# A minibinder against a PRC-barrel domain-containing protein

The target was a PRC-barrel domain-containing protein from Gammaproteobacteria.

Target sequence: MYTLTHDGDKVGTTKLERGDPTIHAVSGLFDNVGGAKALAGWIKSIGGEEDNGVVFIVLNDAFTLVDHAGNTIKFAEGNLIAVPGEDEAFLDITGLSAEDYHTYFAKHVSAMSDDS

Starting binder sequence: MSKFILFRIRMESKEKLRRALEFVLREAREFMKNYASEETIKRVERRIRKIFSKLLKLPILGATLFLLISKKGEIYYFVRHGGKHIPTKV

Predicted starting complex, target first:
Amino acid sequence: MYTLTHDGDKVGTTKLERGDPTIHAVSGLFDNVGGAKALAGWIKSIGGEEDNGVVFIVLNDAFTLVDHAGNTIKFAEGNLIAVPGEDEAFLDITGLSAEDYHTYFAKHVSAMSDDS
Amino acid sequence: MSKFILFRIRMESKEKLRRALEFVLREAREFMKNYASEETIKRVERRIRKIFSKLLKLPILGATLFLLISKKGEIYYFVRHGGKHIPTKV
């Protein structure tokens, strides 16, 4: 379980259950208190964009990703994505160090073909 | 329990994009196999191929495709380049 914060305020949580080990990228379902509609409105209020029913924003340095133990996870790029019409949201993170990818997400290599 | 699988595809070369297409097709089928008919899965595969074919024709190397596919066959996508959204309307 990972937490995304913005200016120190919790935005929501995710398991980051999907990965692409070739580019050290992870993504997953994002859970926030107000659901995807509230998240979409908030994303747009802070400079996010909308296209084809998807609302999204590039993560700037006001966002922090925190692991289950409270440690900060560094990344090069991130996107917070809301699909308000389907009431789902996603967090996408890329550019993890090889060390962090192997520490937190090594299981994605073997789990990509088994979605139970 | 996500209803959607998210793919992010960096458009670095035509070879890598073709390999990414094969990966996306395989993973989307696996994601949908217990929730959608074979007909629906094949329709989604055709649409994914069309999206990738359209992107191969655009001068947007270095862009990133974000593709969302639901277990029931809904598809959403957007494209970014250098942190900037690239409109995908025809």

Every structure and outcome here was a computed prediction, not a measurement from an assay.

## The binder's strands

The first variant, Arg8→Tyr/Phe78→Arg, was expected to bind far more weakly than the template, meaning the best design so far, here the starting one. Binder Arg8 had formed a salt bridge with target Asp92 and leaned on Thr94, while binder Phe78 had covered the target's Val54, Phe56 and Ile81. The variant could not be placed reliably on the target. Losing an ion pair and pushing a charge into a hydrophobic patch were both plausible causes.

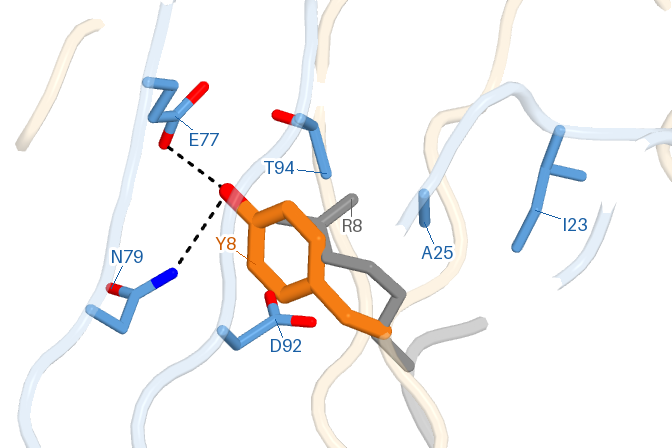
Arg8→Tyr, with the old side chain gray, the new one orange and target residues, including Asp92 and Thr94, blue. In every panel, a dashed line is a polar contact in that particular model; a bond that most other predictions lack is treated as absent in the text.

Phe4→His/Leu68→Asp made predicted binding much weaker. Both binder residues had rested against target Phe90, and Phe4 had also met target Glu86 and Glu88. There was no trustworthy pose to inspect, but I suspect that two polar replacements, one of them charged, suited the target's aromatic ring poorly.

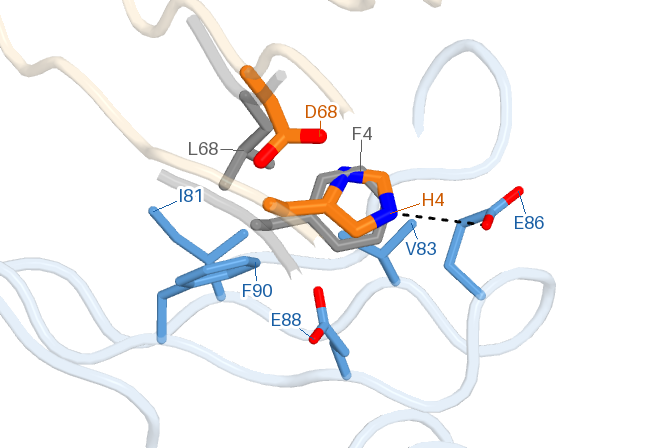
Phe4→His/Leu68→Asp with target Val83, Glu86, Glu88 and Phe90.

Leu6→Phe likely left complex formation unaffected. On the binder's first strand, Leu6 had only grazed target Ser27, Ile81 and Phe90. The ring made fuller contact with target Ser27, Ile81 and Asp92, while binder Arg80 lost its packing against target Asn79. Filling this space brought no evident net benefit.

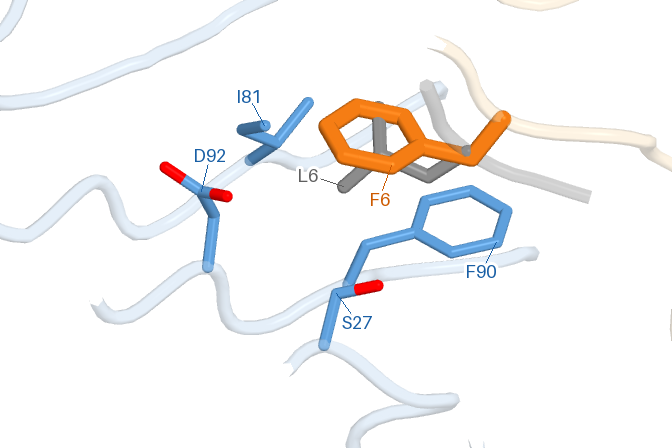
Leu6→Phe with target Ser27, Ile81, Phe90 and Asp92.

For Lys3→Leu/Phe78→Lys, the computed effect on binding was strongly unfavorable. Lys3, in the binder's opening loop, had lain against target Glu88 and hydrogen-bonded to it through the backbone, and no dependable arrangement emerged for the variant. Since leucine can make the same backbone bond, a charge facing target Val54, Phe56 and Ile81 seemed the likelier culprit, although neither edit was tried alone.

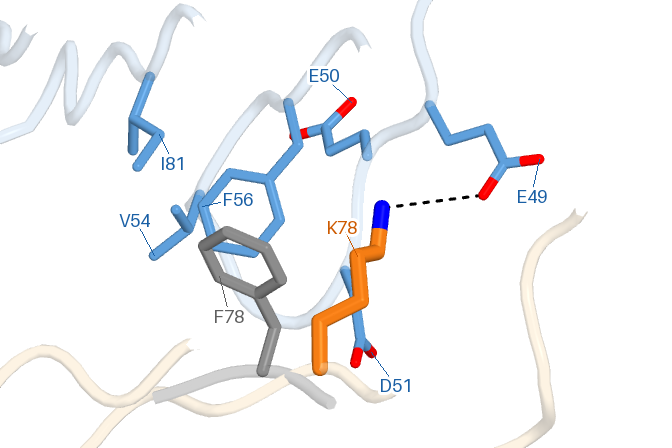
Phe78→Lys with target Glu49, Asp51, Val54, Phe56 and Ile81.

## Along the first strand

The predicted verdict on Leu6→Ser was inconsequential. Serine gave up the leucine's faint contacts, while binder Phe4 reached target Val83 and binder Tyr77 reached target Asn52. With both a large ring and a small polar group tolerated, this side chain appeared to contribute little.

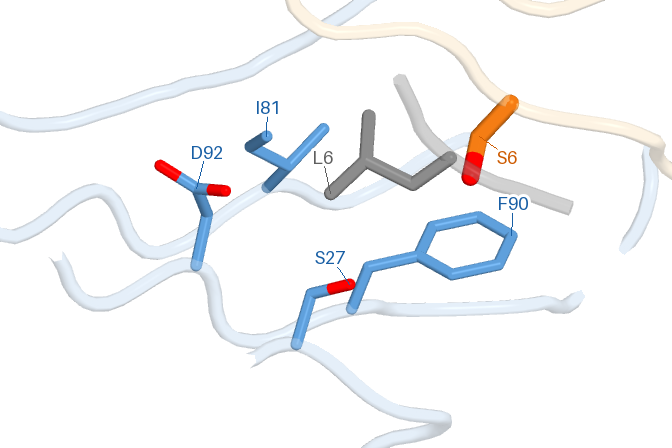
Leu6→Ser with target Ser27, Ile81, Phe90 and Asp92.

With Phe4→Leu, binding was expected to increase greatly, and this variant became the template. Leucine kept the contacts with target Glu86 and Phe90, added Val83, and exchanged packing against Glu88 for a backbone hydrogen bond to it. Binder Leu6, Leu68 and Tyr77 settled against target Phe90, Val83 and Asn52, respectively, and binder Glu74 no longer sat close to the like charge of target Glu86. My reading was that the smaller, still hydrophobic side chain let the strands seat more snugly.

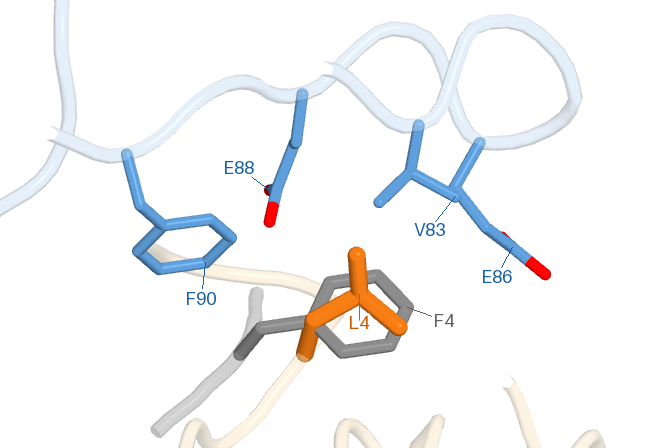
Phe4→Leu with target Val83, Glu86, Glu88 and Phe90.

Ile5→Glu made no real difference to predicted binding. Binder Ile5 had only brushed target Arg18, and glutamate did the same despite its complementary charge. Farther away, binder Arg80 gained a contact with target Phe56, to no apparent advantage.

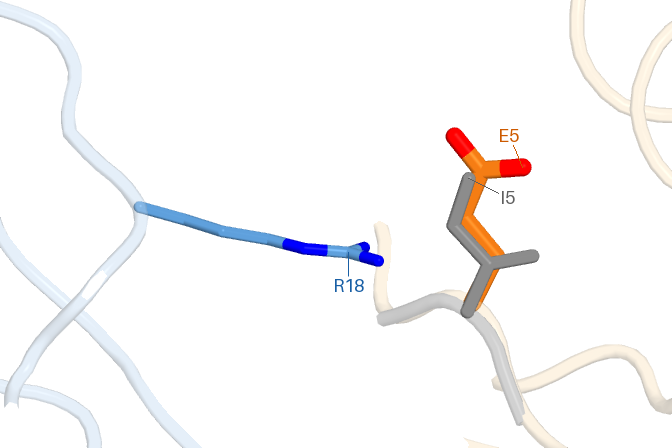
Ile5→Glu with target Arg18.

## The loops and adjoining strands

Thr88→Asn likely had little effect on complex formation. In the binder's last loop, threonine had hydrogen-bonded to target Asn52, whereas asparagine found no lasting partner. Binder Leu68, Tyr76 and Tyr77 also lost packing against target Val83, Gly53 and Asn52, respectively, which suggested that these particular contacts were dispensable.

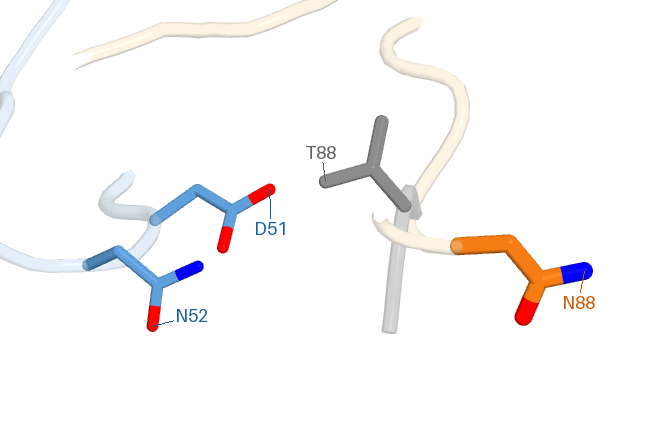
Thr88→Asn with target Asp51 and Asn52.

The computed call on Ser2→Phe/Phe78→Trp was unfavorable. Phenylalanine at binder position 2 stayed against target Leu29 and added Glu17, but lost the serine's hydrogen bond to target Glu88. Tryptophan still covered target Val54, Phe56 and Ile81, yet neighbouring binder Tyr77 lost both its backbone bond and its packing with target Asn52, and binder Leu68 left target Val83. The missing serine bond or the bulkier ring could each have been responsible.

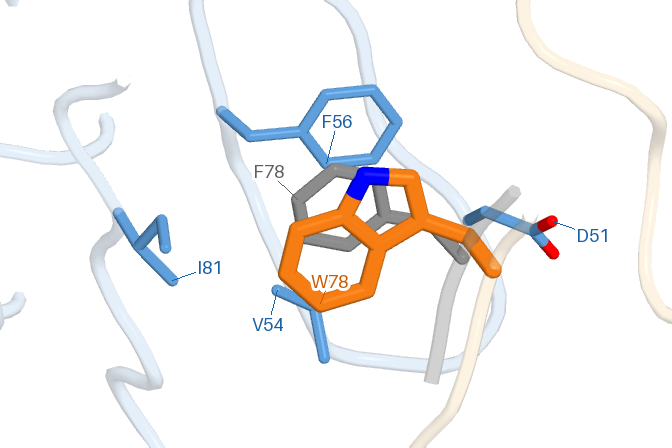
Phe78→Trp with target Asp51, Val54, Phe56 and Ile81.

Lys3→Arg/Leu6→Met was judged inconsequential in the prediction. Arginine preserved the lysine's contacts with target Glu88 and added a hydrogen bond to the backbone of target Glu86. Methionine kept target Phe90 but lost the leucine's contact with Ile81 and its backbone bond to Arg18, and binder Leu68 again left target Val83. The gain and losses may have cancelled, or all may have been minor.

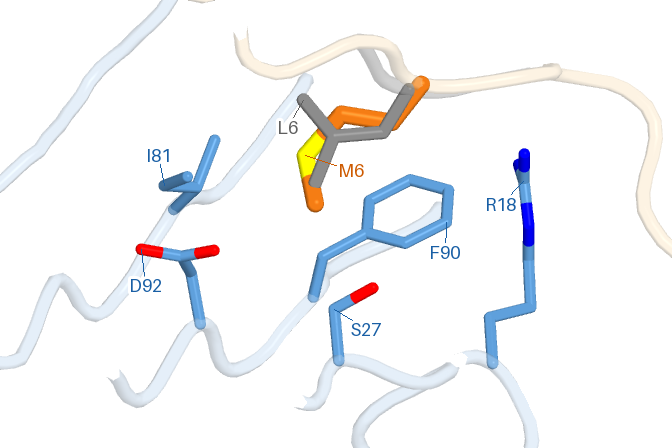
Leu6→Met with target Arg18, Ile81 and Phe90.

## The second and third strands

With Tyr76→Gly/Phe78→Trp, binding was expected to fall far below that of the template. Binder Tyr76 had spanned target Gly53, Val54, Val83 and Glu86 and hydrogen-bonded to the last of these. Glycine kept none of this, while tryptophan retained the usual hydrophobic partners of position 78. Packing shifted elsewhere too, and new salt bridges from binder Arg10 and Glu27 to target Glu77 and Arg18 did not compensate. Removing the tyrosine probably left a gap and loosened the third strand, though tryptophan may have shared the blame.

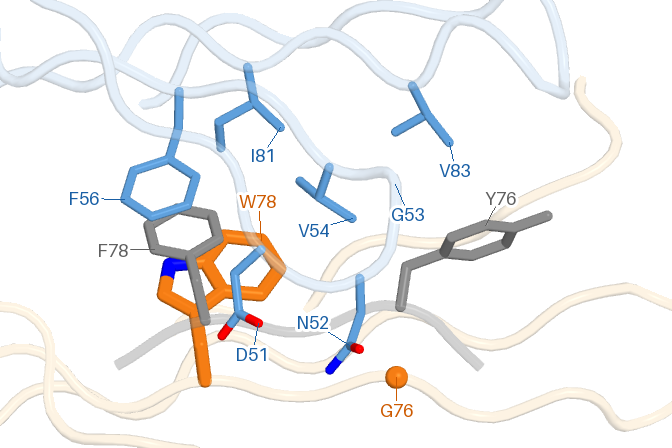
Tyr76→Gly/Phe78→Trp with target Gly53, Val54, Phe56, Ile81 and Val83.

Met1→Ser/Phe78→Tyr made predicted binding stronger, and both edits joined Leu4 in the template. Binder Met1 had only skimmed target Glu88, and serine made no persistent contact. Tyr78 kept the ring against target Val54, Phe56 and Ile81 and added a hydrogen bond to target Asn79. Binder Arg8 also gained packing against target Asp92, while binder Tyr76 drew away from target Val54. A hydroxyl reaching a polar neighbour of the hydrophobic patch was the appealing explanation, but no variant separated the two edits.

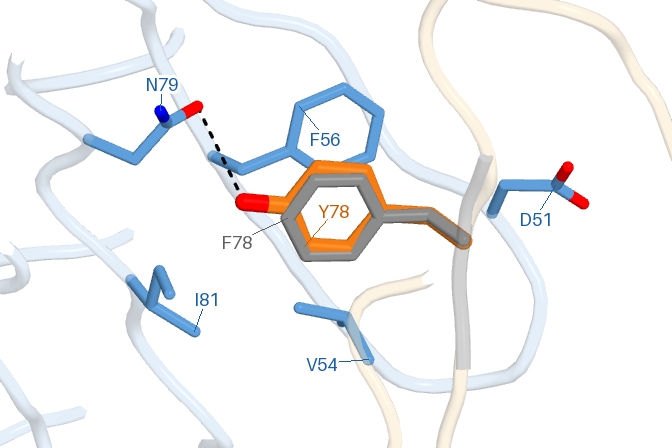
Phe78→Tyr with target Val54, Phe56, Asn79 and Ile81.

Ile69→Val likely left complex formation as it was. Neither residue at this position on the binder's second strand engaged the target steadily, so shortening the side chain by one carbon altered no contact.

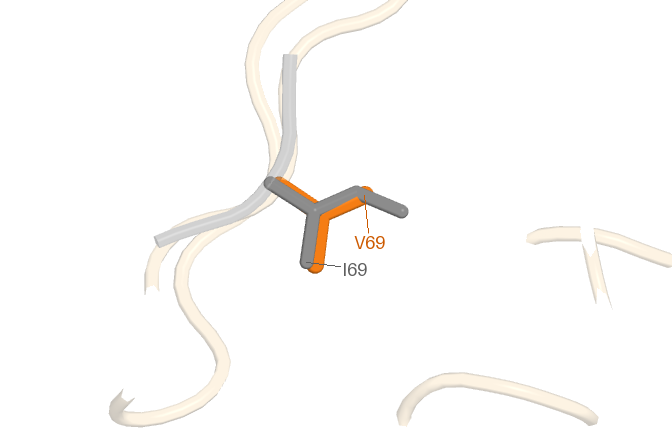
Ile69→Val, with no target residue near enough to draw.

For Arg80→Leu, the computed effect on binding was favorable, and the edit was carried into the template. On the binder's third strand, Arg80 had formed a salt bridge with target Glu49 and lain against target Val58. Leucine kept only the Val58 contact, so the contacts alone did not explain the gain. Perhaps a compact hydrophobic group met the valine without the cost of ordering and partly desolvating an arginine.

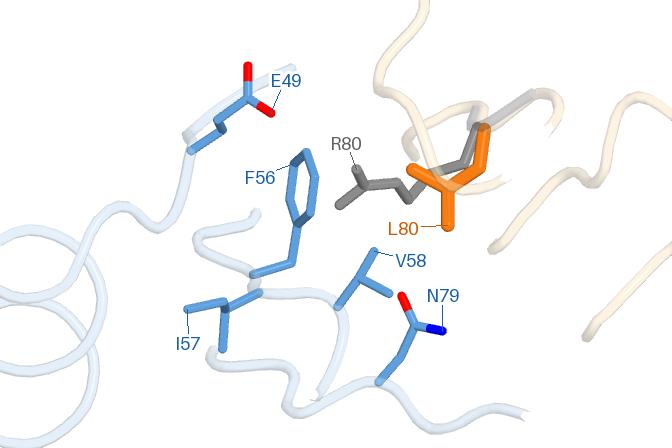
Arg80→Leu with target Glu49, Phe56, Val58 and Asn79.

Ile69→Val was tried on this new template, and the predicted verdict was neutral. As before, binder position 69 had no regular partner on the target with either side chain.

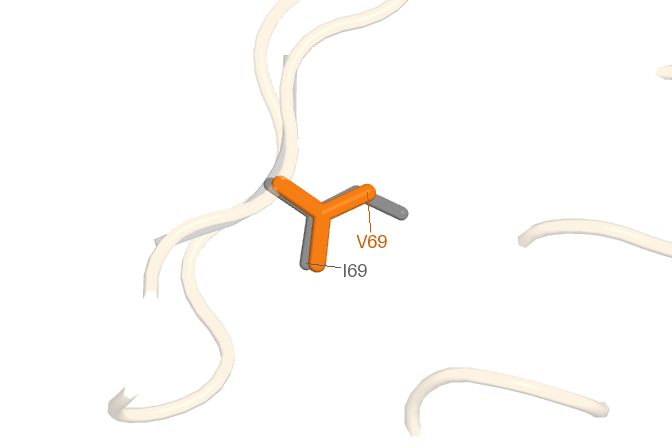
Ile69→Val, with no target residue in drawing range.

With Ile69→Val/Ile75→Val, binding was expected to stay level with the template. Binder position 69 remained out of contact, and trimming Ile75 on the third strand removed only a glancing approach to target Asn52. Valine suits a strand much as isoleucine does, which probably made both edits easy to accommodate.

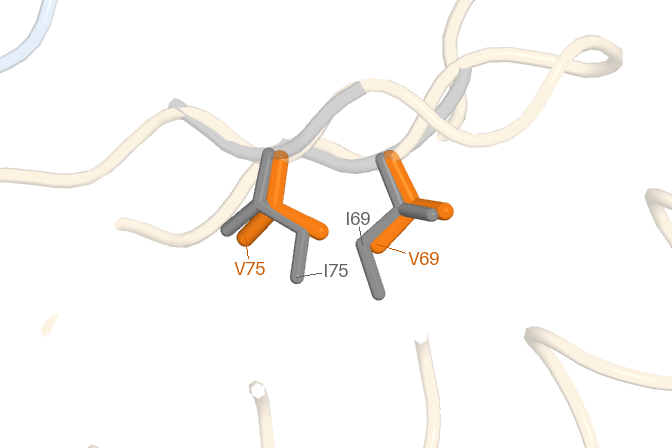
Ile69→Val/Ile75→Val, with no target residue close enough to show.

Ile5→Glu/Tyr77→Trp left predicted binding about the same. This time binder Glu5 did form a salt bridge with target Arg18, where isoleucine had made only fleeting contact. Tryptophan reproduced the tyrosine's packing and backbone hydrogen bond with target Asn52. The ion pair may have repaid little more than the cost of taking its charges out of water, and the backbone bond needed no particular ring.

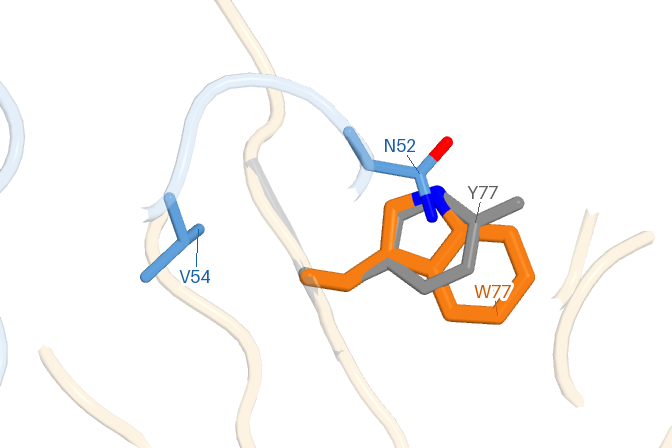
Tyr77→Trp with target Asn52 and Val54.

Ser70→Ala likely made no difference to complex formation. Serine and alanine, on the binder's second strand, both sat at the fringe of target Glu86, so the hydroxyl seemed to offer the interface little.

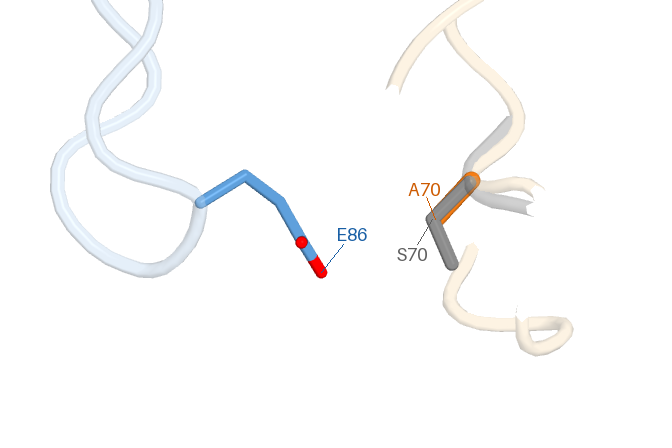
Ser70→Ala with target Glu86.

## The whole interface

The best design overall carried Met1→Ser/Phe4→Leu/Phe78→Tyr/Arg80→Leu. It was predicted to bind far better than the start, and its interface was modelled with confidence.

Final binder sequence: SSKLILFRIRMESKEKLRRALEFVLREAREFMKNYASEETIKRVERRIRKIFSKLLKLPILGATLFLLISKKGEIYYYVLHGGKHIPTKV

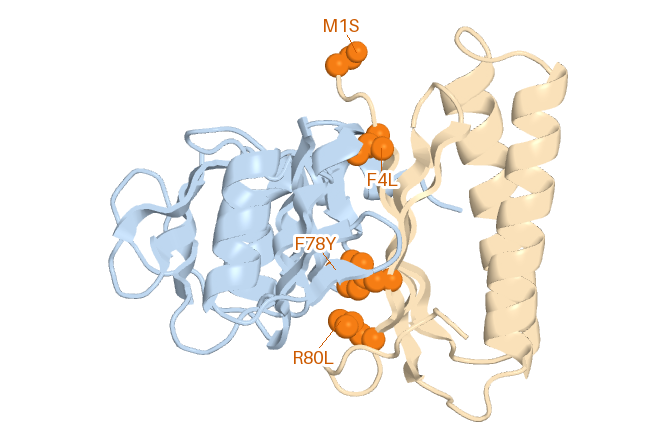
The final complex, with the target pale blue, the binder pale orange and the side chains that differ from the start as orange spheres.

The predictions favored a binder whose strands laid well-fitted hydrophobic side chains across two neighbouring parts of the target. Around target Val83 and Phe90, the binder offered Leu4, Leu68 and Tyr76, with leucine much preferred to phenylalanine at position 4 and Tyr76 also hydrogen-bonding to target Glu86. Over target Val54, Phe56 and Ile81, the best variants had a single aromatic ring at binder position 78, preferably a tyrosine able to reach target Asn79, although that edit was only seen alongside Met1→Ser. Against target Val58, leucine was favored over arginine at binder position 80.

Around this core, the best design retained the salt bridge from binder Arg8 to target Asp92, the packing of binder Phe66 against target Asn79, Ile81 and Asp92, and hydrogen bonds from binder positions 2 to 4 to target Glu88. Binder Tyr77 held target Asn52 through its backbone, and binder His85 bonded to target Glu49 and Asp51. The individual worth of these contacts was not established. Binder positions 5, 6, 69, 70, 75 and 88 tolerated the edits tried without benefiting from them.

The things to avoid all came from paired edits and so remained inferences: a positive charge or a bulky tryptophan at binder position 78, polar residues at 4 and 68, glycine at 76, and the loss of Arg8 or Ser2. On the whole, the predictions favored hydrophobic side chains of suitable size in the core over extra bulk or additional salt bridges.